Engineer: A phenylalanine on one of the target's strands marks this site, amid leucines and valines. The target is a HAD-IA family hydrolase from Betaproteobacteria, and the binder is a 67-residue minibinder.

Target: MAKAFDLIVFDWDGTLMDSTAHIVHAIQAASRELGLPVPDKNRARHVIGLGLVDALRYACPELEPSHYQEMVAAYRHHYLAGDHAIELFDGVREGLAELRDSGVFLAIATGKSRVGLDRVLQETGIGEFFDATRTVDECHSKPHPSMLEQLTDQLGADVRRTLMVGDTTHDLQMANNA

Starting binder: EKYRVHIKPFGRGLSAIFPDDPGSIEVMFLVLFYLVYTGEPLEAVEFDDEEVEELKRLVAEAKRRRR

Predicted complex (target, then binder):
Amino acid sequence: MAKAFDLIVFDWDGTLMDSTAHIVHAIQAASRELGLPVPDKNRARHVIGLGLVDALRYACPELEPSHYQEMVAAYRHHYLAGDHAIELFDGVREGLAELRDSGVFLAIATGKSRVGLDRVLQETGIGEFFDATRTVDECHSKPHPSMLEQLTDQLGADVRRTLMVGDTTHDLQMANNA
Amino acid sequence: EKYRVHIKPFGRGLSAIFPDDPGSIEVMFLVLFYLVYTGEPLEAVEFDDEEVEELKRLVAEAKRRRR
């Protein structure tokens, strides 16, 4: 029987990796380090999935653009100093294997940088499951419909038979699509 | 108990938004497998416990047909 989809595209943080609390902590710690208003948990969580610069603009509106690189460095410092045992959600490897065996393409579209994505793929050992990836360095800072078109072009898949999978409401993106 | 998935347009493709619940990953992949093979309509989809058990049967059958 013909499948309804040829390609499934996953977001990473909060969808495949149990990293949400760690990211929130790192944003809050970096804000505190720089003497900025510390975003509450809900505000910091809302930006997960965005590229780092857009996330900083939303979470830390008082951050001047001249200090974005300093904030980025502080965030990375706190993120990397955290618990190295942040792992995939239980069952992710098995689920990816079953989907791959069904004959669909698997891909990632993420707000992480290329360096960040490549690192976590190496640490988790699941990079071999994915036929293609797209990161914020290559697209808009948050998942954008053009990421699907880029991935489908690369893989020879039909975008109308492509499913993007996530666990967060992207209210800013949804408002733009309405 | 129901497991709710929100499906909406995303550019020229589709987006599926699953509950943010660590205990739900097995169900998420079962639902993805179901959507791949059935192409259900583009609205919110809910699965009760009986439907989840049916998804498990469908996955098991698909695995047998491959080898």

Analyst: Every structure and outcome here is computed, and no binding has been measured. The binder starts with its second strand paired to the target's, and its first helix against target F89, L99 and that phenylalanine, F10.

Engineer: What do the binder swaps K8V, L32E and L35A do? K8, on the first strand, has no lasting contact. In the first helix, L32 touches target F10, L99 and V165, and L35 touches target F5.

Analyst: They are predicted to diminish binding sharply, and no reliable complex emerges. Burying glutamate's charge among hydrophobic side chains is a likely cause, though the swaps aren't separated.

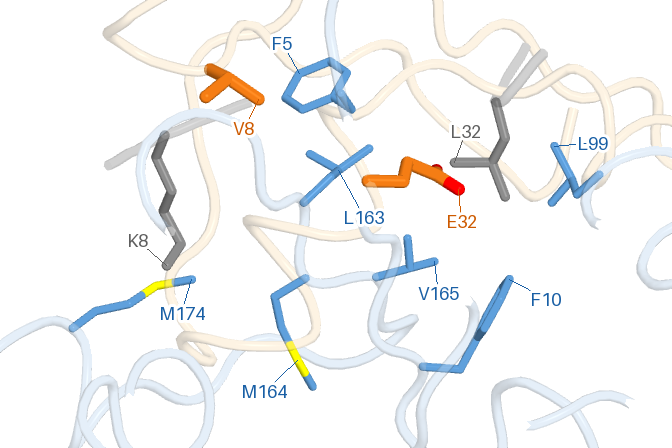
Binder swaps L32E and K8V near target F10, L99 and V165, with old side chains gray, new ones orange and target residues blue. Only one of the repeated predictions is pictured each time, with dashes for its possible hydrogen bonds; the text follows the consensus of the predictions, so the two can differ.

Engineer: And M28H, V36L and R66Q? In the first helix, M28 grazes target V165, and V36 meets target K3, A4 and V104. R66, in the second helix, hydrogen-bonds to target D101's backbone.

Analyst: This is a poorer predicted binder. L36 adds target F5, but H28 loses touch, Q66 gives up the hydrogen bond, and binder L32 leaves target L99. The helix may sit less snugly.

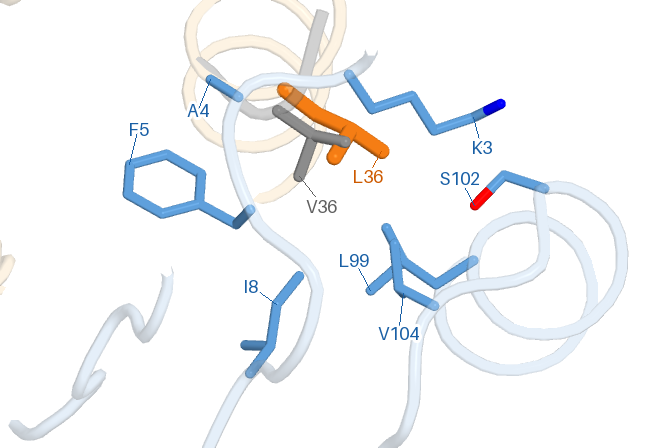
Binder swap V36L beside target K3, F5 and V104.

Engineer: How about F10L, R12N and F18R? Binder F10, on the first strand, touches target H144, P145, L148 and M164. Loop residue R12 lies near target V159 and R160. F18, on the second strand, meets target V165 and G166.

Analyst: They come out ahead in the prediction, giving the best design so far. L10 rests on target A175 and N176, N12 hydrogen-bonds to the backbone of target A175 and A178, and R18 meets target D167. The strand pairing shifts, with binder S15 and I17 now making the backbone bonds. Relieving repulsion from target R160 may contribute.

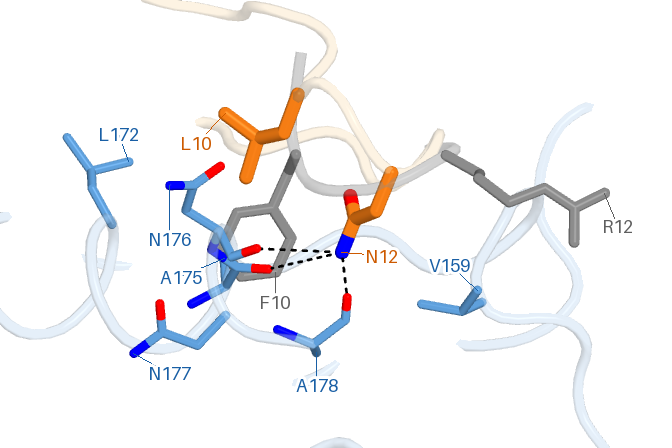
Binder swaps F10L and R12N near target A175, N176 and A178.

Engineer: From there, what of I25F and K63R? I25, in the first helix, touches target F89, and K63, in the second, forms a salt bridge with target E98.

Analyst: The pair falls far behind in the prediction. R63 keeps the bridge and F25 adds target T15, but binder F29 loses target F10. The bulky ring may wedge the helix away.

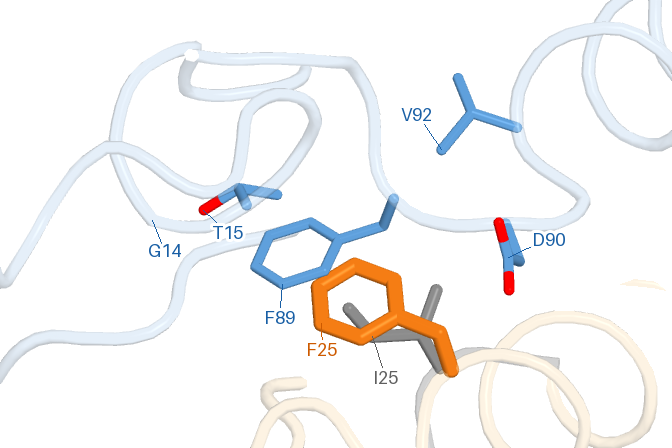
Binder swap I25F beside target T15 and F89.

Engineer: What about N12S, S15G and Y37F? N12 has its hydrogen bonds, S15 touches target F5 and pairs with target T162 and M164, and Y37, in the first helix, meets target S102.

Analyst: The result is a much poorer predicted binder. F37 keeps its contact, but S12 has none and G15 holds only target M164. Serine may be too short at 12, and flexible glycine probably loosens the strand.

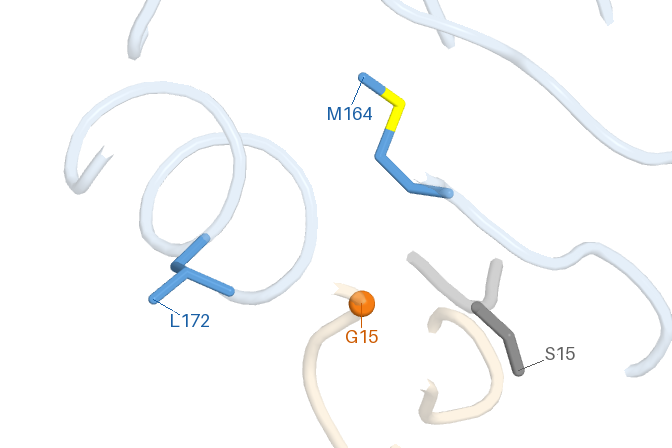
Binder swap S15G near target M164 and L172.

Engineer: Take L14M, L32G and F33H. L14, on the second strand, touches target V159, T162 and A175. L32 fills the patch around target F10, and neighboring F33 covers target G95, E98 and L99.

Analyst: These are predicted to diminish binding greatly. M14 trades target A175 for L148, and H33 keeps its contacts, adding a hydrogen bond. G32 only brushes target L163, so I suspect an empty pocket and a destabilized helix.

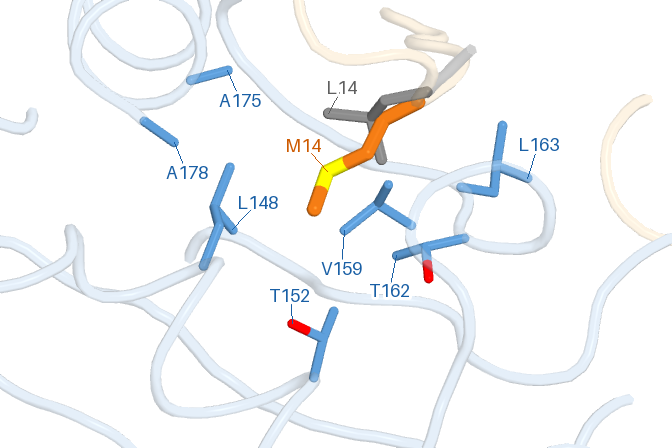
Binder swap L14M among target L148, V159, T162 and A175.

Engineer: And F29Q, F33S and V36D, along one helix face? F29 touches target F10, V92, G95 and L99, F33 shares the last two, and V36 meets target K3 and V104.

Analyst: The variant comes out far behind in the prediction, with no trustworthy binding arrangement. Making this face polar probably removes the hydrophobic burial that seats the helix.

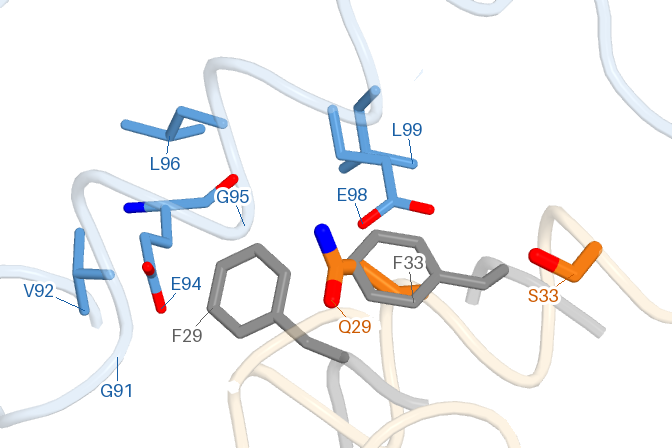
Binder swaps F29Q and F33S near target V92, G95 and L99.

Engineer: How do S15Y, I17Q and F29W fare? S15 and F29 sit as before, while I17 touches target L163 and V165 and pairs with target M164 and G166.

Analyst: Predicted binding diminishes steeply. W29 adds target L96 and Y15 reaches target L172, but both Y15 and Q17 lose their backbone bonds. Extra side-chain contact apparently cannot offset disrupted pairing.

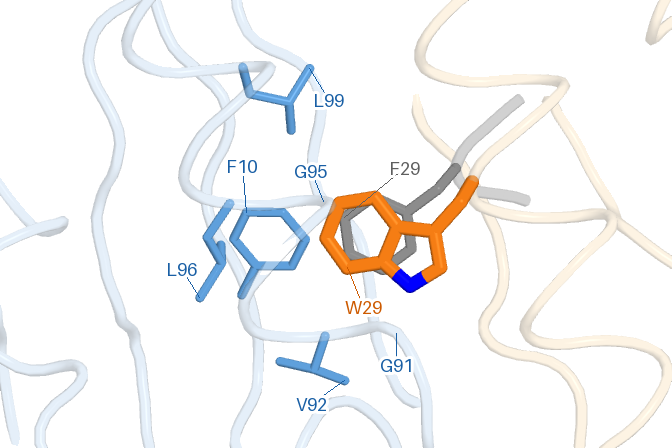
Binder swap F29W among target F10, V92, L96 and L99.

Engineer: What happens with I17S and E26Y? I17 holds that pairing, and E26, in the first helix, touches target G91.

Analyst: They make a far poorer predicted binder. Y26 finds no stable partner, and S17 only skims target G166 and D167. Like glutamine, serine lacks isoleucine's hydrophobic, strand-favoring branch, which may explain the lost pairing.

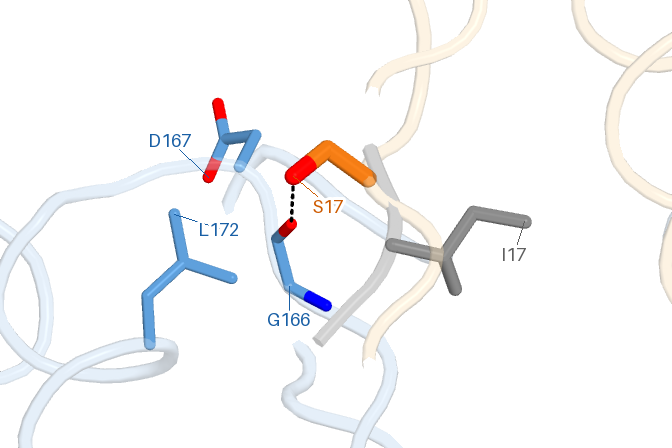
Binder swap I17S near target G166 and D167.

Engineer: And L35R with R66N? L35 rests on target F5, and R66 now touches target M1.

Analyst: That comes out behind in the prediction. R35 still meets target F5, N66 skims the target's N-terminus, and binder S15 loses its bond to target T162. A charge may suit this hydrophobic edge poorly, though either swap could be responsible.

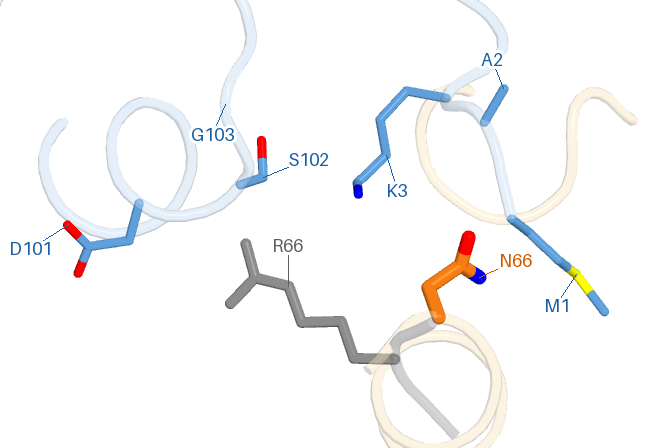
Binder swap R66N near target M1, A2 and K3.

Engineer: What about I25V and E26R, which touch target F89 and G91 respectively?

Analyst: They are predicted to boost binding, and this becomes the best design so far. V25 keeps target F89, while R26 forms a salt bridge with target D90. Replacing a negative charge with a positive one beside that aspartate is the likeliest reason, though valine may help.

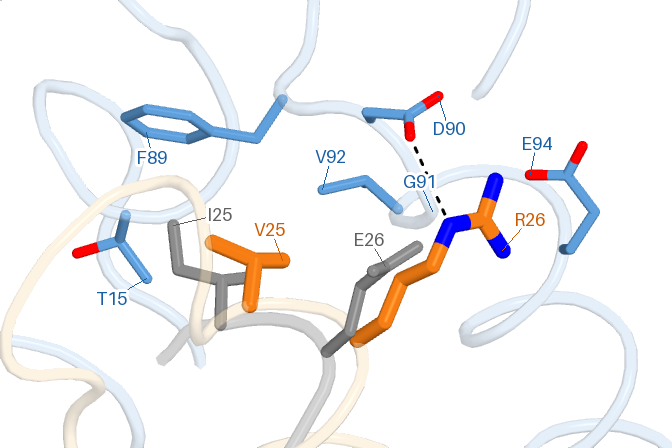
Binder swaps E26R and I25V beside target F89, D90 and G91.

Engineer: Building on that, how do L14M, A16F and R67Q do? L14 touches target T162 and L163, strand residue A16 grazes target L163 and M164, and terminal R67 has no regular partner.

Analyst: This is a better predicted binder and the new best design so far. F16 spreads over target M164, G166, D171 and L172, M14 reaches target L148, V159, T162 and A175, and Q67 stays free. The larger side chains probably fill space beside the paired strands. L14M also accompanied a loss, so its own effect is uncertain.

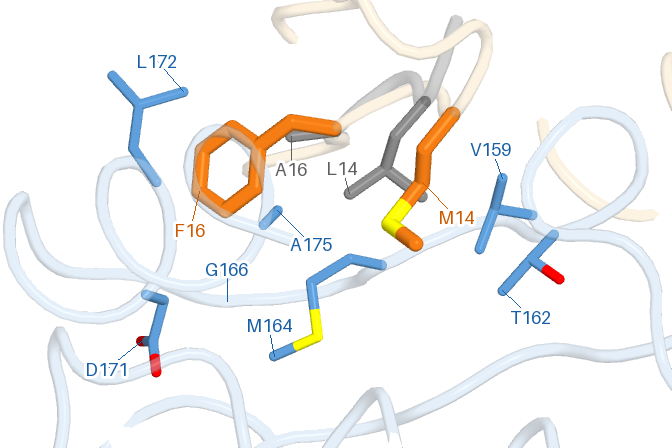
Binder swaps L14M and A16F near target V159, M164, L172 and A175.

Engineer: And I17V with F33L? I17 touches target L163 alongside its pairing, and F33 covers target G95, E98 and L99.

Analyst: Predicted binding is about level, so neither is kept. V17 loses target L163 but retains both backbone bonds, and L33 still meets target E98 and L99. Smaller hydrophobic residues seem adequate here.

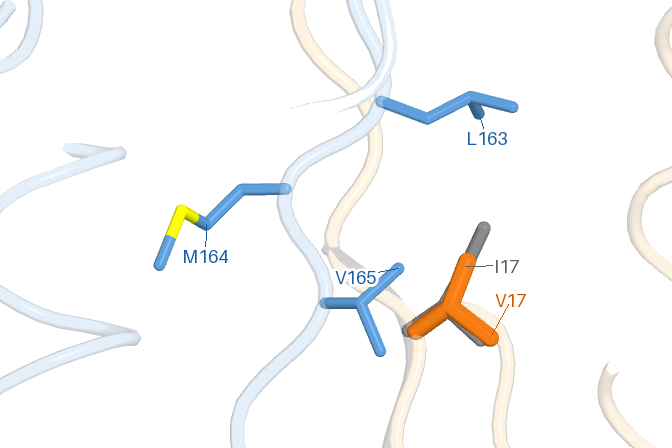
Binder swap I17V beside target L163, M164 and V165.

Engineer: What if F33L comes with L32I? L32 touches target F10, L99 and V165.

Analyst: The prediction hardly moves, and the best design so far stands. I32 meets target L99 and L163, and L33 behaves as before. Isoleucine probably preserves enough hydrophobic bulk.

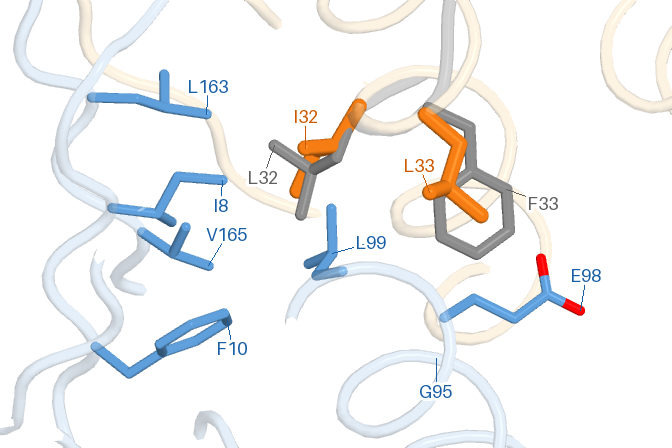
Binder swaps L32I and F33L near target F10, L99 and L163.

Engineer: How about G13D, F16W and K63N? G13, starting the second strand, brushes target V159 and R160. F16 lies between target M164 and L172, and K63 bridges to target E98.

Analyst: This step is predicted to diminish binding severely. None of the new residues keeps a dependable contact. Tryptophan may be too large, aspartate may strain the backbone, and asparagine cannot form the salt bridge, but the blame can't be apportioned.

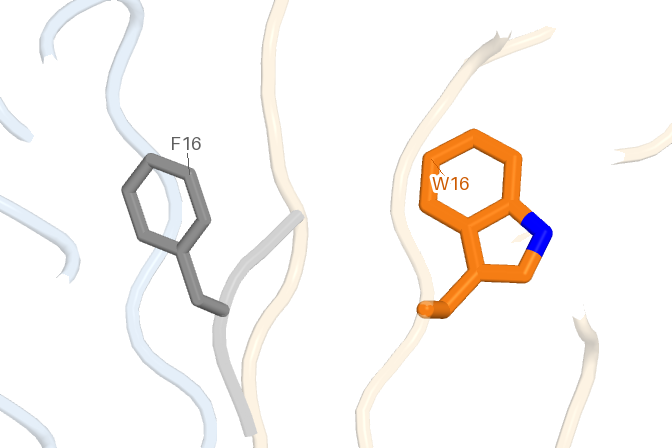
Binder swap F16W, with no target residues drawn.

Engineer: Which design is best overall?

Analyst: The one carrying F10L, R12N, L14M, A16F, F18R, I25V, E26R and R67Q. It is a far better predicted binder than the start, with a confidently modelled interface.

Final binder: EKYRVHIKPLGNGMSFIRPDDPGSVRVMFLVLFYLVYTGEPLEAVEFDDEEVEELKRLVAEAKRRRQ

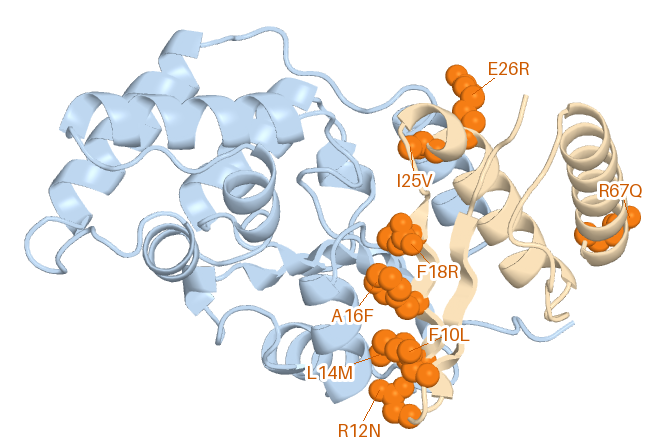
The final complex, with the target pale blue, the binder pale orange and changed side chains as orange spheres.

Engineer: What does this target want from a binder?

Analyst: The predictions favor a strand paired with target T162, M164 and G166, with serine at binder position 15, phenylalanine at 16 and isoleucine or valine at 17. They also favor a hydrophobic helix face over target F10 and L99, with phenylalanine at binder 29, leucine or isoleucine at 32 and phenylalanine or leucine at 33. Around the edges, binder N12 suits the backbone of target A175 and A178, while binder R26 and K63 complement target D90 and E98.

Since swaps came in groups, the warnings are inferences. Avoid charge or glycine in the buried helix face, polar residues at binder 17, and oversized rings such as tryptophan at 16 or phenylalanine at 25.